# Tuning a minibinder against a YjjG-family nucleotidase

The target is a noncanonical pyrimidine nucleotidase of the YjjG family from Porphyromonas. Its site is a helical surface with adjoining loops, where nonpolar side chains lie between acidic and basic groups.

Target sequence: MYKTILIDLDDTLWATQQNNKEAIHELYHSEGWSSGYASFDDFWQQYYPNNEELWRLYRHGAITKHELTLRRFTQPLVGFRSYSEDEILELNKHFLHLSSHKTGLIDGAIELLKYLKTLYQVVIISNGFIEVQHCKLEVSGLAPYIDQVVLSEQIGVSKPYKEIFDYALSKTHTRRDEAIMVGDSWDADIQGAQNAKLPSIWFNPSNLPMPQEELRYPVQVATHLSDIPSQLWR

Starting binder sequence: MVERYLELGLLDDEEAAFFREWLERFEAEDLGDDEDYTPEELAAAQAAFREAVELPDEDDQLAAILLVLRHLRRLREARR

Computed backbone of the complex, before any changes:
């Protein structure tokens, strides 16, 4: 019987890809980028791959938060105009405000959390930025169901490193054999759980192929959040 | 304390011995000379330990101390 559910926020409960795209679309118009690109889809095709690569570099420690913040906007806007560092930092504040105030949730998120709250301690473990993750939880209505929030930025260690999971277990008085990790990212959540010697549930709504890796600890797969309650009884 | 980490399943016996030794050194504020670490690494670890014990929440203190000790052990293992 588990005591504690360790669960990711972004694209596991909170619809990050959808919400961020909506926020960027608003900026595209309010910042006048529409005058410099053929369409929002054209801009998005330059923004999104760049942002995804920067996040990959950031979670592996190859670039800083500051570098990510600057490069996510300067690179896709290089053909539009030159921005000063201060202008980019202000644009980023505006983006984070718009994004964190979106309310889009992964389908089934509230129903899952209502169930989990009745039986388990629910702990968010996230690589997301400290200035926005609590706002996402509060504005989207997730906050009442969450017992603890553990952010990589507050402790200086990210998923998939085992130390963030150990921190969460120590802080919540949870034995390792009483915890399970739930998340959508194979590289951060599932490999992180393997590194921390924890069972996990991979939330895989897109039906991506399972990586061919040796797994030392159980991994279950859910394609919808409603699949998860029955997987916790084992 | 090491017993809490063991109860949670966060340490094996070898890690526990390492933790007991280093906790005594940190509490005494005397890390000694150790061939496995540079003076800079020892100074950084001591500073991090001092910051950890000043945290207002006891559970945060214990979790932060775990990170300091795991960092030191990782550095030593990388050199062995």
């Amino acid at each position: 019987m588990y005591k504690t559910i360790l669960i990711d926020l972004d694209d596991t409960l909170w619809a990050t890809q959808q919400n961020n795209k909506e926020a960027i679309h608003e900026l595209y118009h309010s910042e006048g980028w529409s005058s410099g690109y053929a369409s929002f889809d054209d801009f998005w095709q330059q923004y999104y791959p760049n942002n995804e690569e920067l996040w990959r570099l950031y979670r592996h420690g190859a670039i800083t938060k500051h570098e990510l913040t600057l490069r996510r906007f300067t690179q896709p806007l290089v053909g539009f105009r030159s921005y000063s560092e201060d202008e980019i930092l202000e644009l980023n504040k505006h983006f984070l405000h718009l994004s964190s105030h979106k309310t889009g949730l992964i389908d089934g998120a509230i129903e899952l959390l209502k169930y989990l709250k009745t039986l388990y301690q629910v702990v968010i473990i996230s690589n997301g930025f400290i200035e926005v993750q609590h706002c996402k939880l509060e504005v989207s209505g997730l906050a009442p169901y969450i017992d603890q929030v553990v952010l990589s930025e507050q402790i200086g260690v990210s998923k998939p490193y085992k130390e963030i999971f150990d921190y969460a277990l120590s802080k919540t008085h949870t034995r390792r054999d009483e915890a399970i990790m739930v998340g959508d990212s194979w590289d951060a959540d599932i490999q992180g759980a393997q590194n921390a010697k924890l069972p996990s549930i991979w939330f895989n709504p897109s039906n991506l192929p399972m990586p061919q890796e040796e797994l030392r600890y159980p991994v279950q797969v859910a394609t919808h959040l409603s699949d998860i309650p029955s997987q916790l009884w084992r | 304390m090491v017993e809490r980490y063991l109860e949670l399943g966060l340490l094996d016996d070898e890690e526990a011995a390492f933790f007991r030794e280093w906790l005594e050194r940190f509490e005494a504020e005397d890390l000694g000379d150790d061939e496995d670490y540079t003076p800079e690494e020892l100074a950084a670890a001591q500073a991090a330990f001092r910051e950890a014990v000043e945290l207002p929440d006891e559970d945060d203190q214990l979790a932060a101390i775990l990170l300091v000790l795991r960092h030191l052990r990782r550095l030593r293992e990388a050199r062995r």

All structures are computed, and every judgment of binding comes from a predicted interface score rather than a measurement. The binder has 80 residues, so every three-digit position below belongs to the target. Initially, binder helix 1 and the following loop meet the target around S170 to R176, while helix 4 lies across E163, D166, Y167 and K171. Each variant is made from, and compared with, the best design so far, called the parent sequence.

## Variant 1: L62E/R70K/R73I

L62E/R70K/R73I, all in helix 4, ranks higher than the start. K70 keeps arginine's salt bridge to target D166, position 62 still only grazes S170, and position 73 has no lasting contact. Binder D60 and A63 gain packing against K171, though R4 loses a hydrogen bond. No replacement can be credited individually, and all three are carried forward.

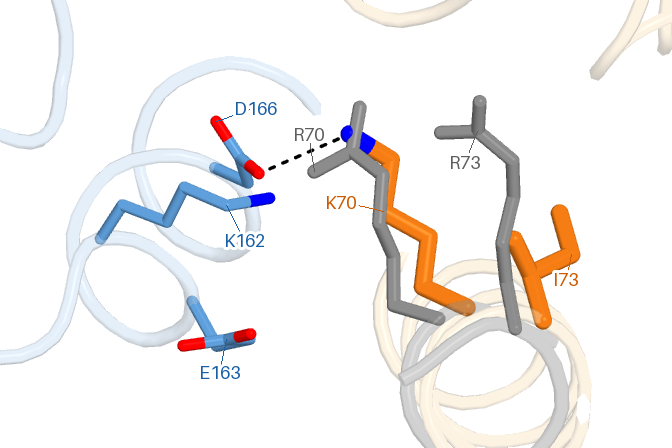
R70K and R73I are shown with target K162, E163 and D166, with old side chains gray, new ones orange and target residues blue. Each close-up shows one of several predicted models, with close polar atoms joined by dashes; the text counts only contacts that most of the models share.

## Variant 2: L67M

With L67M, predicted affinity falls sharply. The leucine in helix 4 rests against target E163 and Y167, whereas the variant cannot be placed reliably. Methionine is also nonpolar, so leucine's compact, branched shape probably matters.

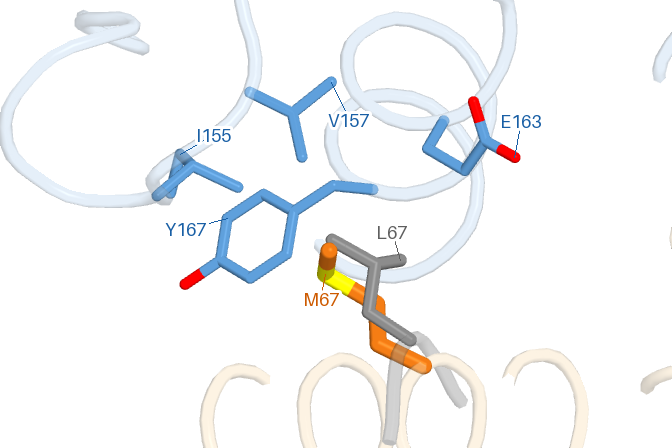
L67M is shown with target I155, V157, E163 and Y167.

## Variant 3: E7W/L10K

The calculation strongly disfavors E7W/L10K. No dependable binding arrangement emerges. In the parent sequence, E7 only brushes target R175, but loop residue L10 nestles against D166, L169 and S170. Burying a charge there may be costly, although the bulky tryptophan could also contribute.

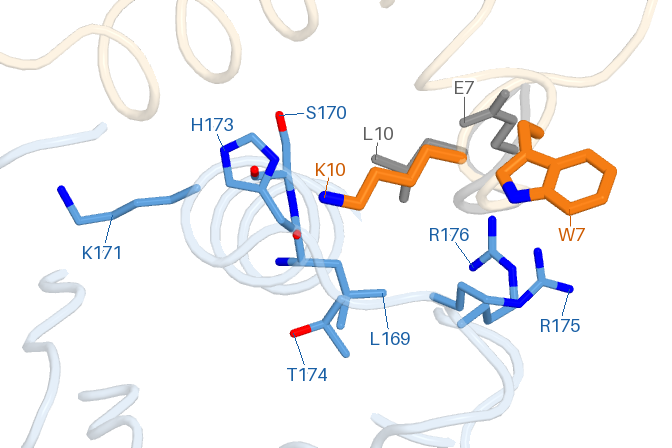
L10K and E7W are overlaid on the earlier design's pose, with target L169, S170 and H173 to R176.

## Variant 4: D59K

D59K ranks far lower. In helix 4, D59 lies against target K171 and H173 and hydrogen-bonds to the histidine. With lysine, the binder's placement becomes uncertain, plausibly because a hydrogen-bond acceptor gives way to a positive charge beside K171.

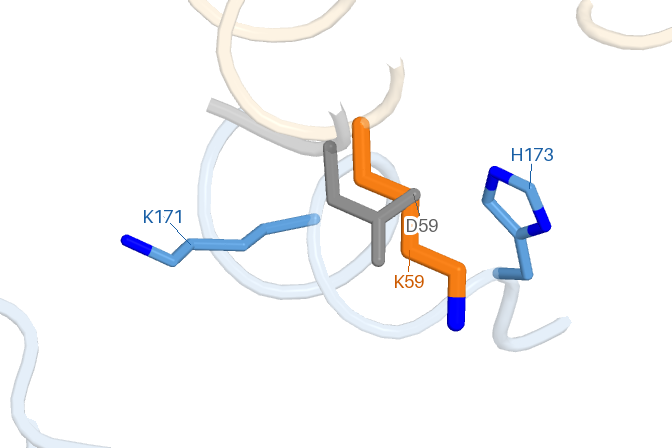
D59K appears with target K171 and H173.

## Variant 5: L8R/H71L

Computed binding goes up with L8R/H71L. In helix 1, R8 retains the main-chain hydrogen bond to target R176 and adds hydrogen bonds to the backbone of L169 and S170. Where H71 had no stable contact, L71 meets V157 and E163, apparently extending the nonpolar face of helix 4. Binder Y5 also engages S170, and L67 reaches I155. Either replacement could explain the gain, and both enter the parent sequence.

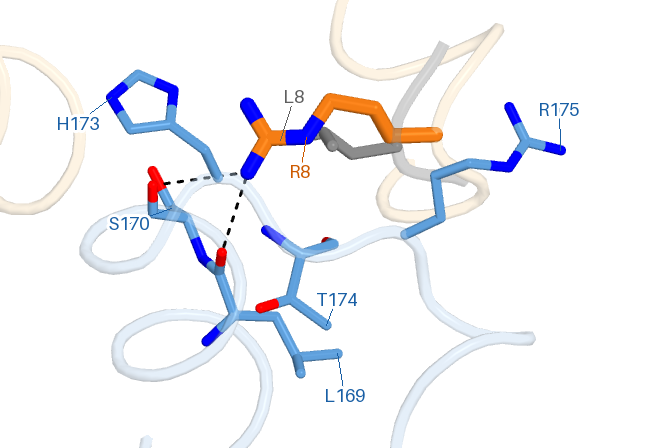
L8R is shown with target L169, S170 and H173 to R175.

## Variant 6: L66Y/K70H

L66Y/K70H is far inferior by the score. Both original residues sit against target D166, with K70 forming a salt bridge. The variant has no reliable placement. Tyrosine may crowd this spot, while the mostly neutral histidine offers little charge pairing.

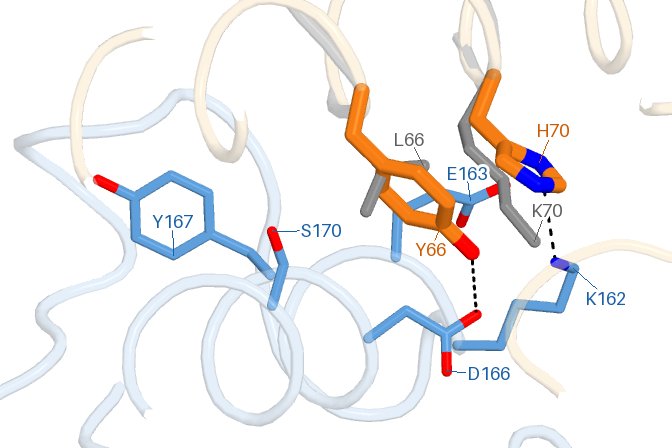
L66Y and K70H appear with target K162, E163, D166, Y167 and S170.

## Variant 7: R8Q/K70H

R8Q/K70H leaves predicted affinity about level, and the parent sequence stays. Q8 hydrogen-bonds to the target backbone at L169 and T174 and keeps the link to R176. H70 gives up the D166 salt bridge and leans on E163, while binder R4 gains hydrogen bonds. The bridge is thus dispensable in this setting, which casts suspicion on L66Y in variant 6.

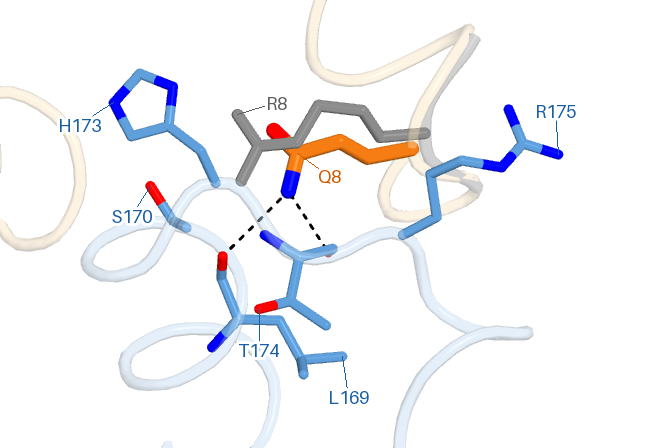
R8Q is shown with target L169, S170 and H173 to R175.

## Variant 8: E7D/L10D/R74M

Computed binding drops steeply with E7D/L10D/R74M. The parent sequence uses E7 for a backbone hydrogen bond to target R175, L10 to cover L169 and S170, and R74 for a salt bridge to E163. The variant yields no trustworthy complex, possibly because it puts a charge at position 10 and removes the one at 74.

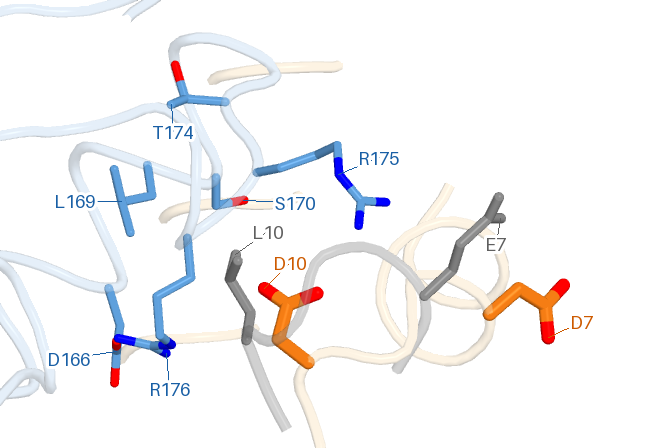
L10D and E7D are overlaid on the earlier design's pose, with target D166, L169, S170 and T174 to R176.

## Variant 9: E7G/K70T/L71F

E7G/K70T/L71F ranks much lower. G7 preserves the backbone bond to target R175, but T70 loses the D166 salt bridge, and F71 leaves V157 and scarcely reaches E163. Binder Y5 also releases S170. Looser packing along helix 4 is a likely contributor, and glycine may destabilize helix 1.

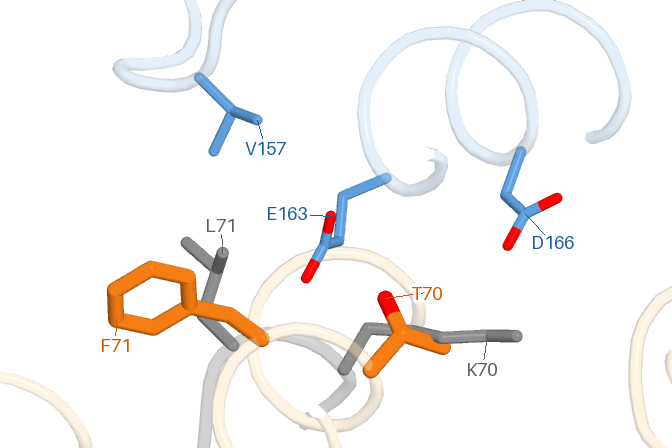
K70T and L71F appear with target V157, E163 and D166.

## Variant 10: I65M/K70R/L71H

I65M/K70R/L71H is heavily disfavored by the calculation. I65 has no persistent target contact, whereas K70 pairs with D166 and L71 covers V157 and E163. Losing the leucine's packing may hurt. However, R70 and H71 were both present at the start, so the contacts do not fully explain why this variant cannot be placed reliably.

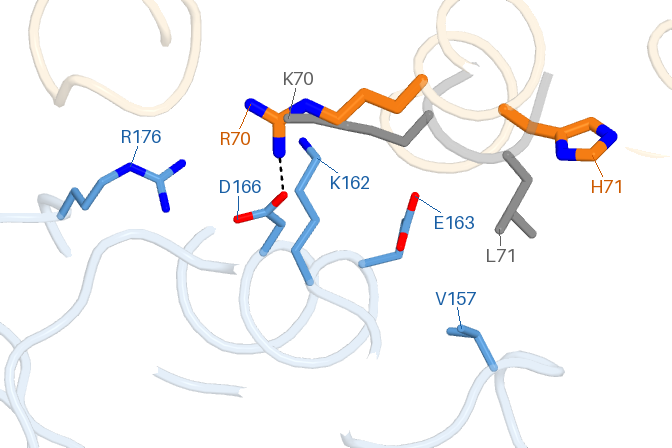
K70R and L71H are shown with target V157, K162, E163, D166 and R176.

## Variant 11: K70W/R74S

Predicted affinity falls a long way with K70W/R74S. The replacements remove the positive charges that pair with target D166 and E163, and no convincing complex results. A bulky ring and a short polar group seem poorly suited to this acidic patch, though their effects cannot be separated.

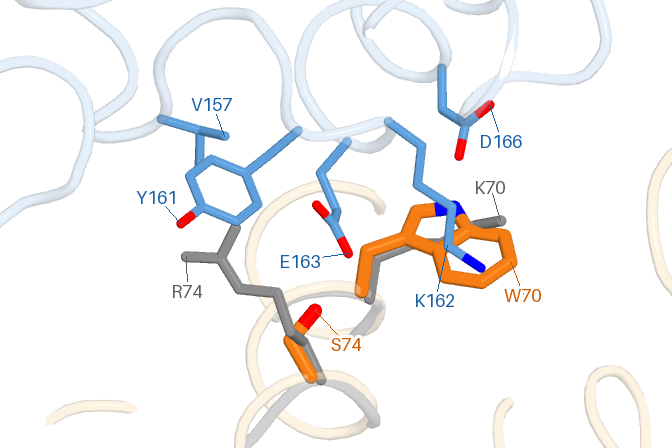
K70W and R74S are overlaid on the earlier design's pose, with target V157, Y161, K162, E163 and D166.

## Variant 12: E7F

E7F ranks lower. Its ring lies against target R175, but the backbone hydrogen bond to that residue disappears. The new packing apparently fails to repay that loss, or the loss of a negative charge near a basic loop.

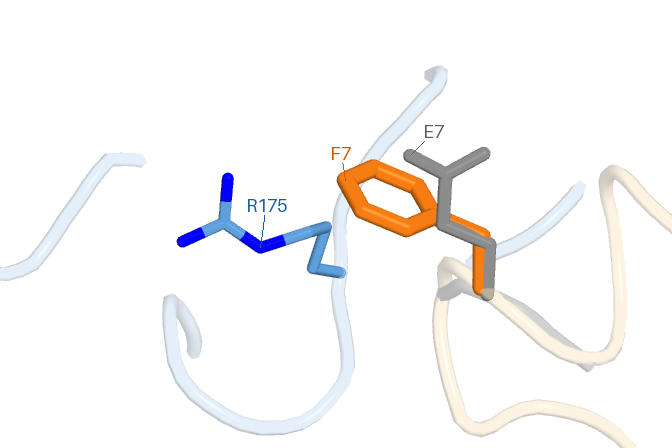
E7F appears with target R175.

## Variant 13: R8N/A63I/K70Y

By the score, R8N/A63I/K70Y is greatly inferior. Its binding arrangement is unresolved. Asparagine may be too short to reproduce the hydrogen bonds of R8, isoleucine may overfill the space A63 occupies against target Y167 and K171, and tyrosine cannot form the salt bridge to D166.

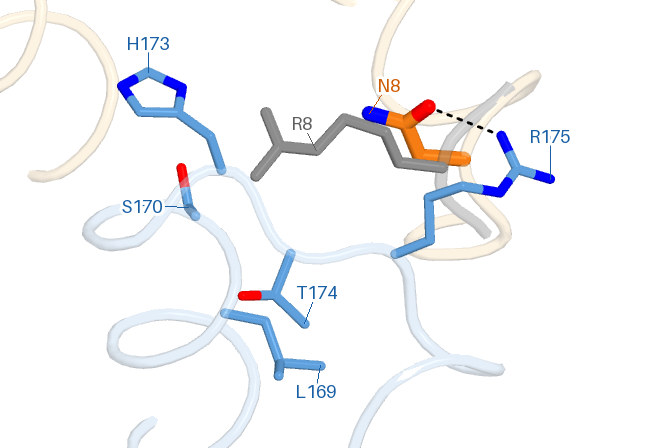
R8N is shown with target L169, S170 and H173 to R175.

## Variant 14: R8H

Predicted affinity rises with R8H. Histidine keeps the packing against target H173 and R175 and the main-chain bond to R176, but gives up arginine's hydrogen bonds to L169 and S170. Binder R4 now bonds to the S170 backbone and contacts H173, suggesting that the compact ring leaves room for its neighbor. H8 joins the parent sequence.

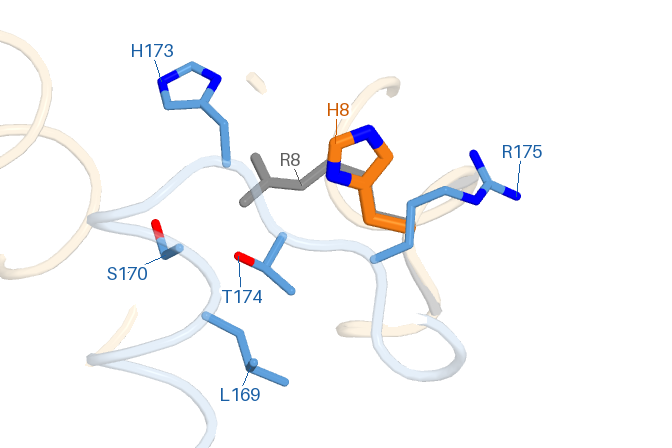
R8H appears with target L169, S170 and H173 to R175.

## Variant 15: H8R/A43Q

Computed binding goes down with H8R/A43Q. R8 recovers its hydrogen bonds, while binder R4 loses its hold on target S170 and H173. Position 43, in helix 3, has no lasting target contact either way, so the reversal at position 8 is the likelier cause.

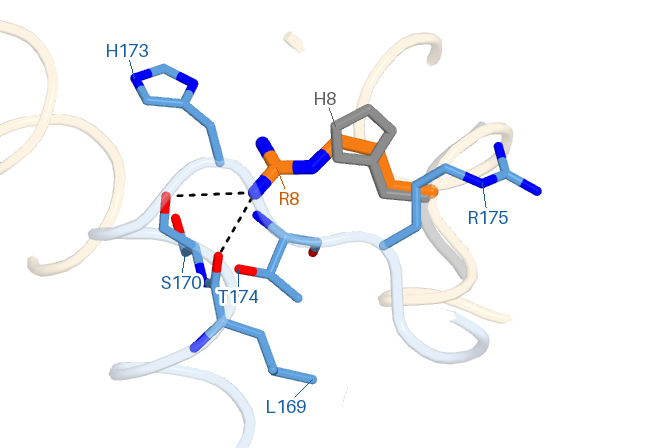
H8R is shown with target L169, S170 and H173 to R175.

## Variant 16: H8D/E62N/L71W

H8D/E62N/L71W ranks far below the parent sequence. D8 loses contact with target H173, position 62 remains marginal, and W71 no longer holds V157 or E163. Binder L67 and R74 also lose packing, as though tryptophan unsettles helix 4. A new salt bridge from binder D57 to K171 does not offset these changes.

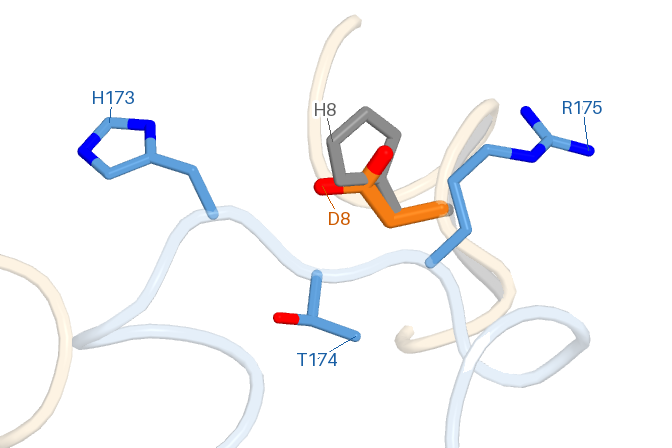
H8D appears with target H173, T174 and R175.

## Variant 17: H8R/D59E/L71H

The calculation strongly disfavors H8R/D59E/L71H. The variant cannot be positioned with confidence. It reverses the favorable R8H replacement, removes the leucine facing target V157, and lengthens the acid that bonds to H173. Each change may contribute.

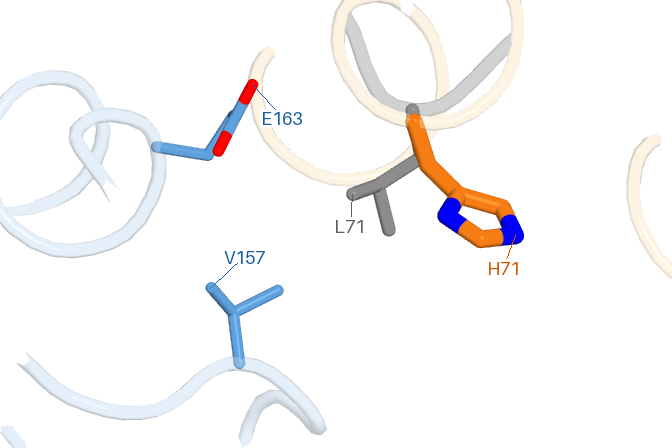
L71H is overlaid on the earlier design's pose, with target V157 and E163.

## What the target asks of a binder

Variant 14 is the best design overall. It carries L8H/L62E/R70K/H71L/R73I, ranks far higher than the start and has a confidently predicted interface.

Final binder sequence: MVERYLEHGLLDDEEAAFFREWLERFEAEDLGDDEDYTPEELAAAQAAFREAVELPDEDDQEAAILLVLKLLIRLREARR

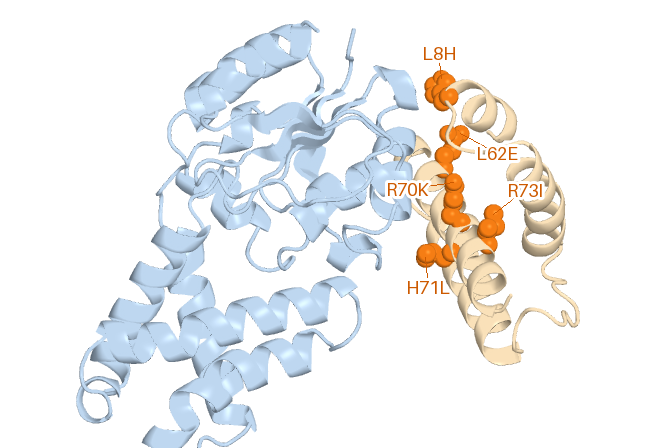
The whole final complex shows the target in pale blue and the binder in pale orange, with side chains that differ from the start as orange spheres.

Around helix 1, the predictions favor backbone hydrogen bonds from binder positions 7 to 9 to target R175 and R176, with R4 and Y5 engaging S170. Histidine is preferred to arginine at position 8, and nonpolar L10 covers L169.

Along helix 4, they favor acidic D59 and D60 near target K171, followed by small A63 and aliphatic L66, L67 and L71 across I155, V157, E163, D166 and Y167. Basic K70 and R74 pair with D166 and E163, although histidine at 70 is tolerated alongside Q8.

The clearest replacements to avoid are D59K, L67M and, less severely, E7F, each disfavored alone. Combined variants also argue, less directly, against a charge at position 10, extra bulk at 63 or 66, large aromatic rings at 70 or 71, and loss of arginine at 74.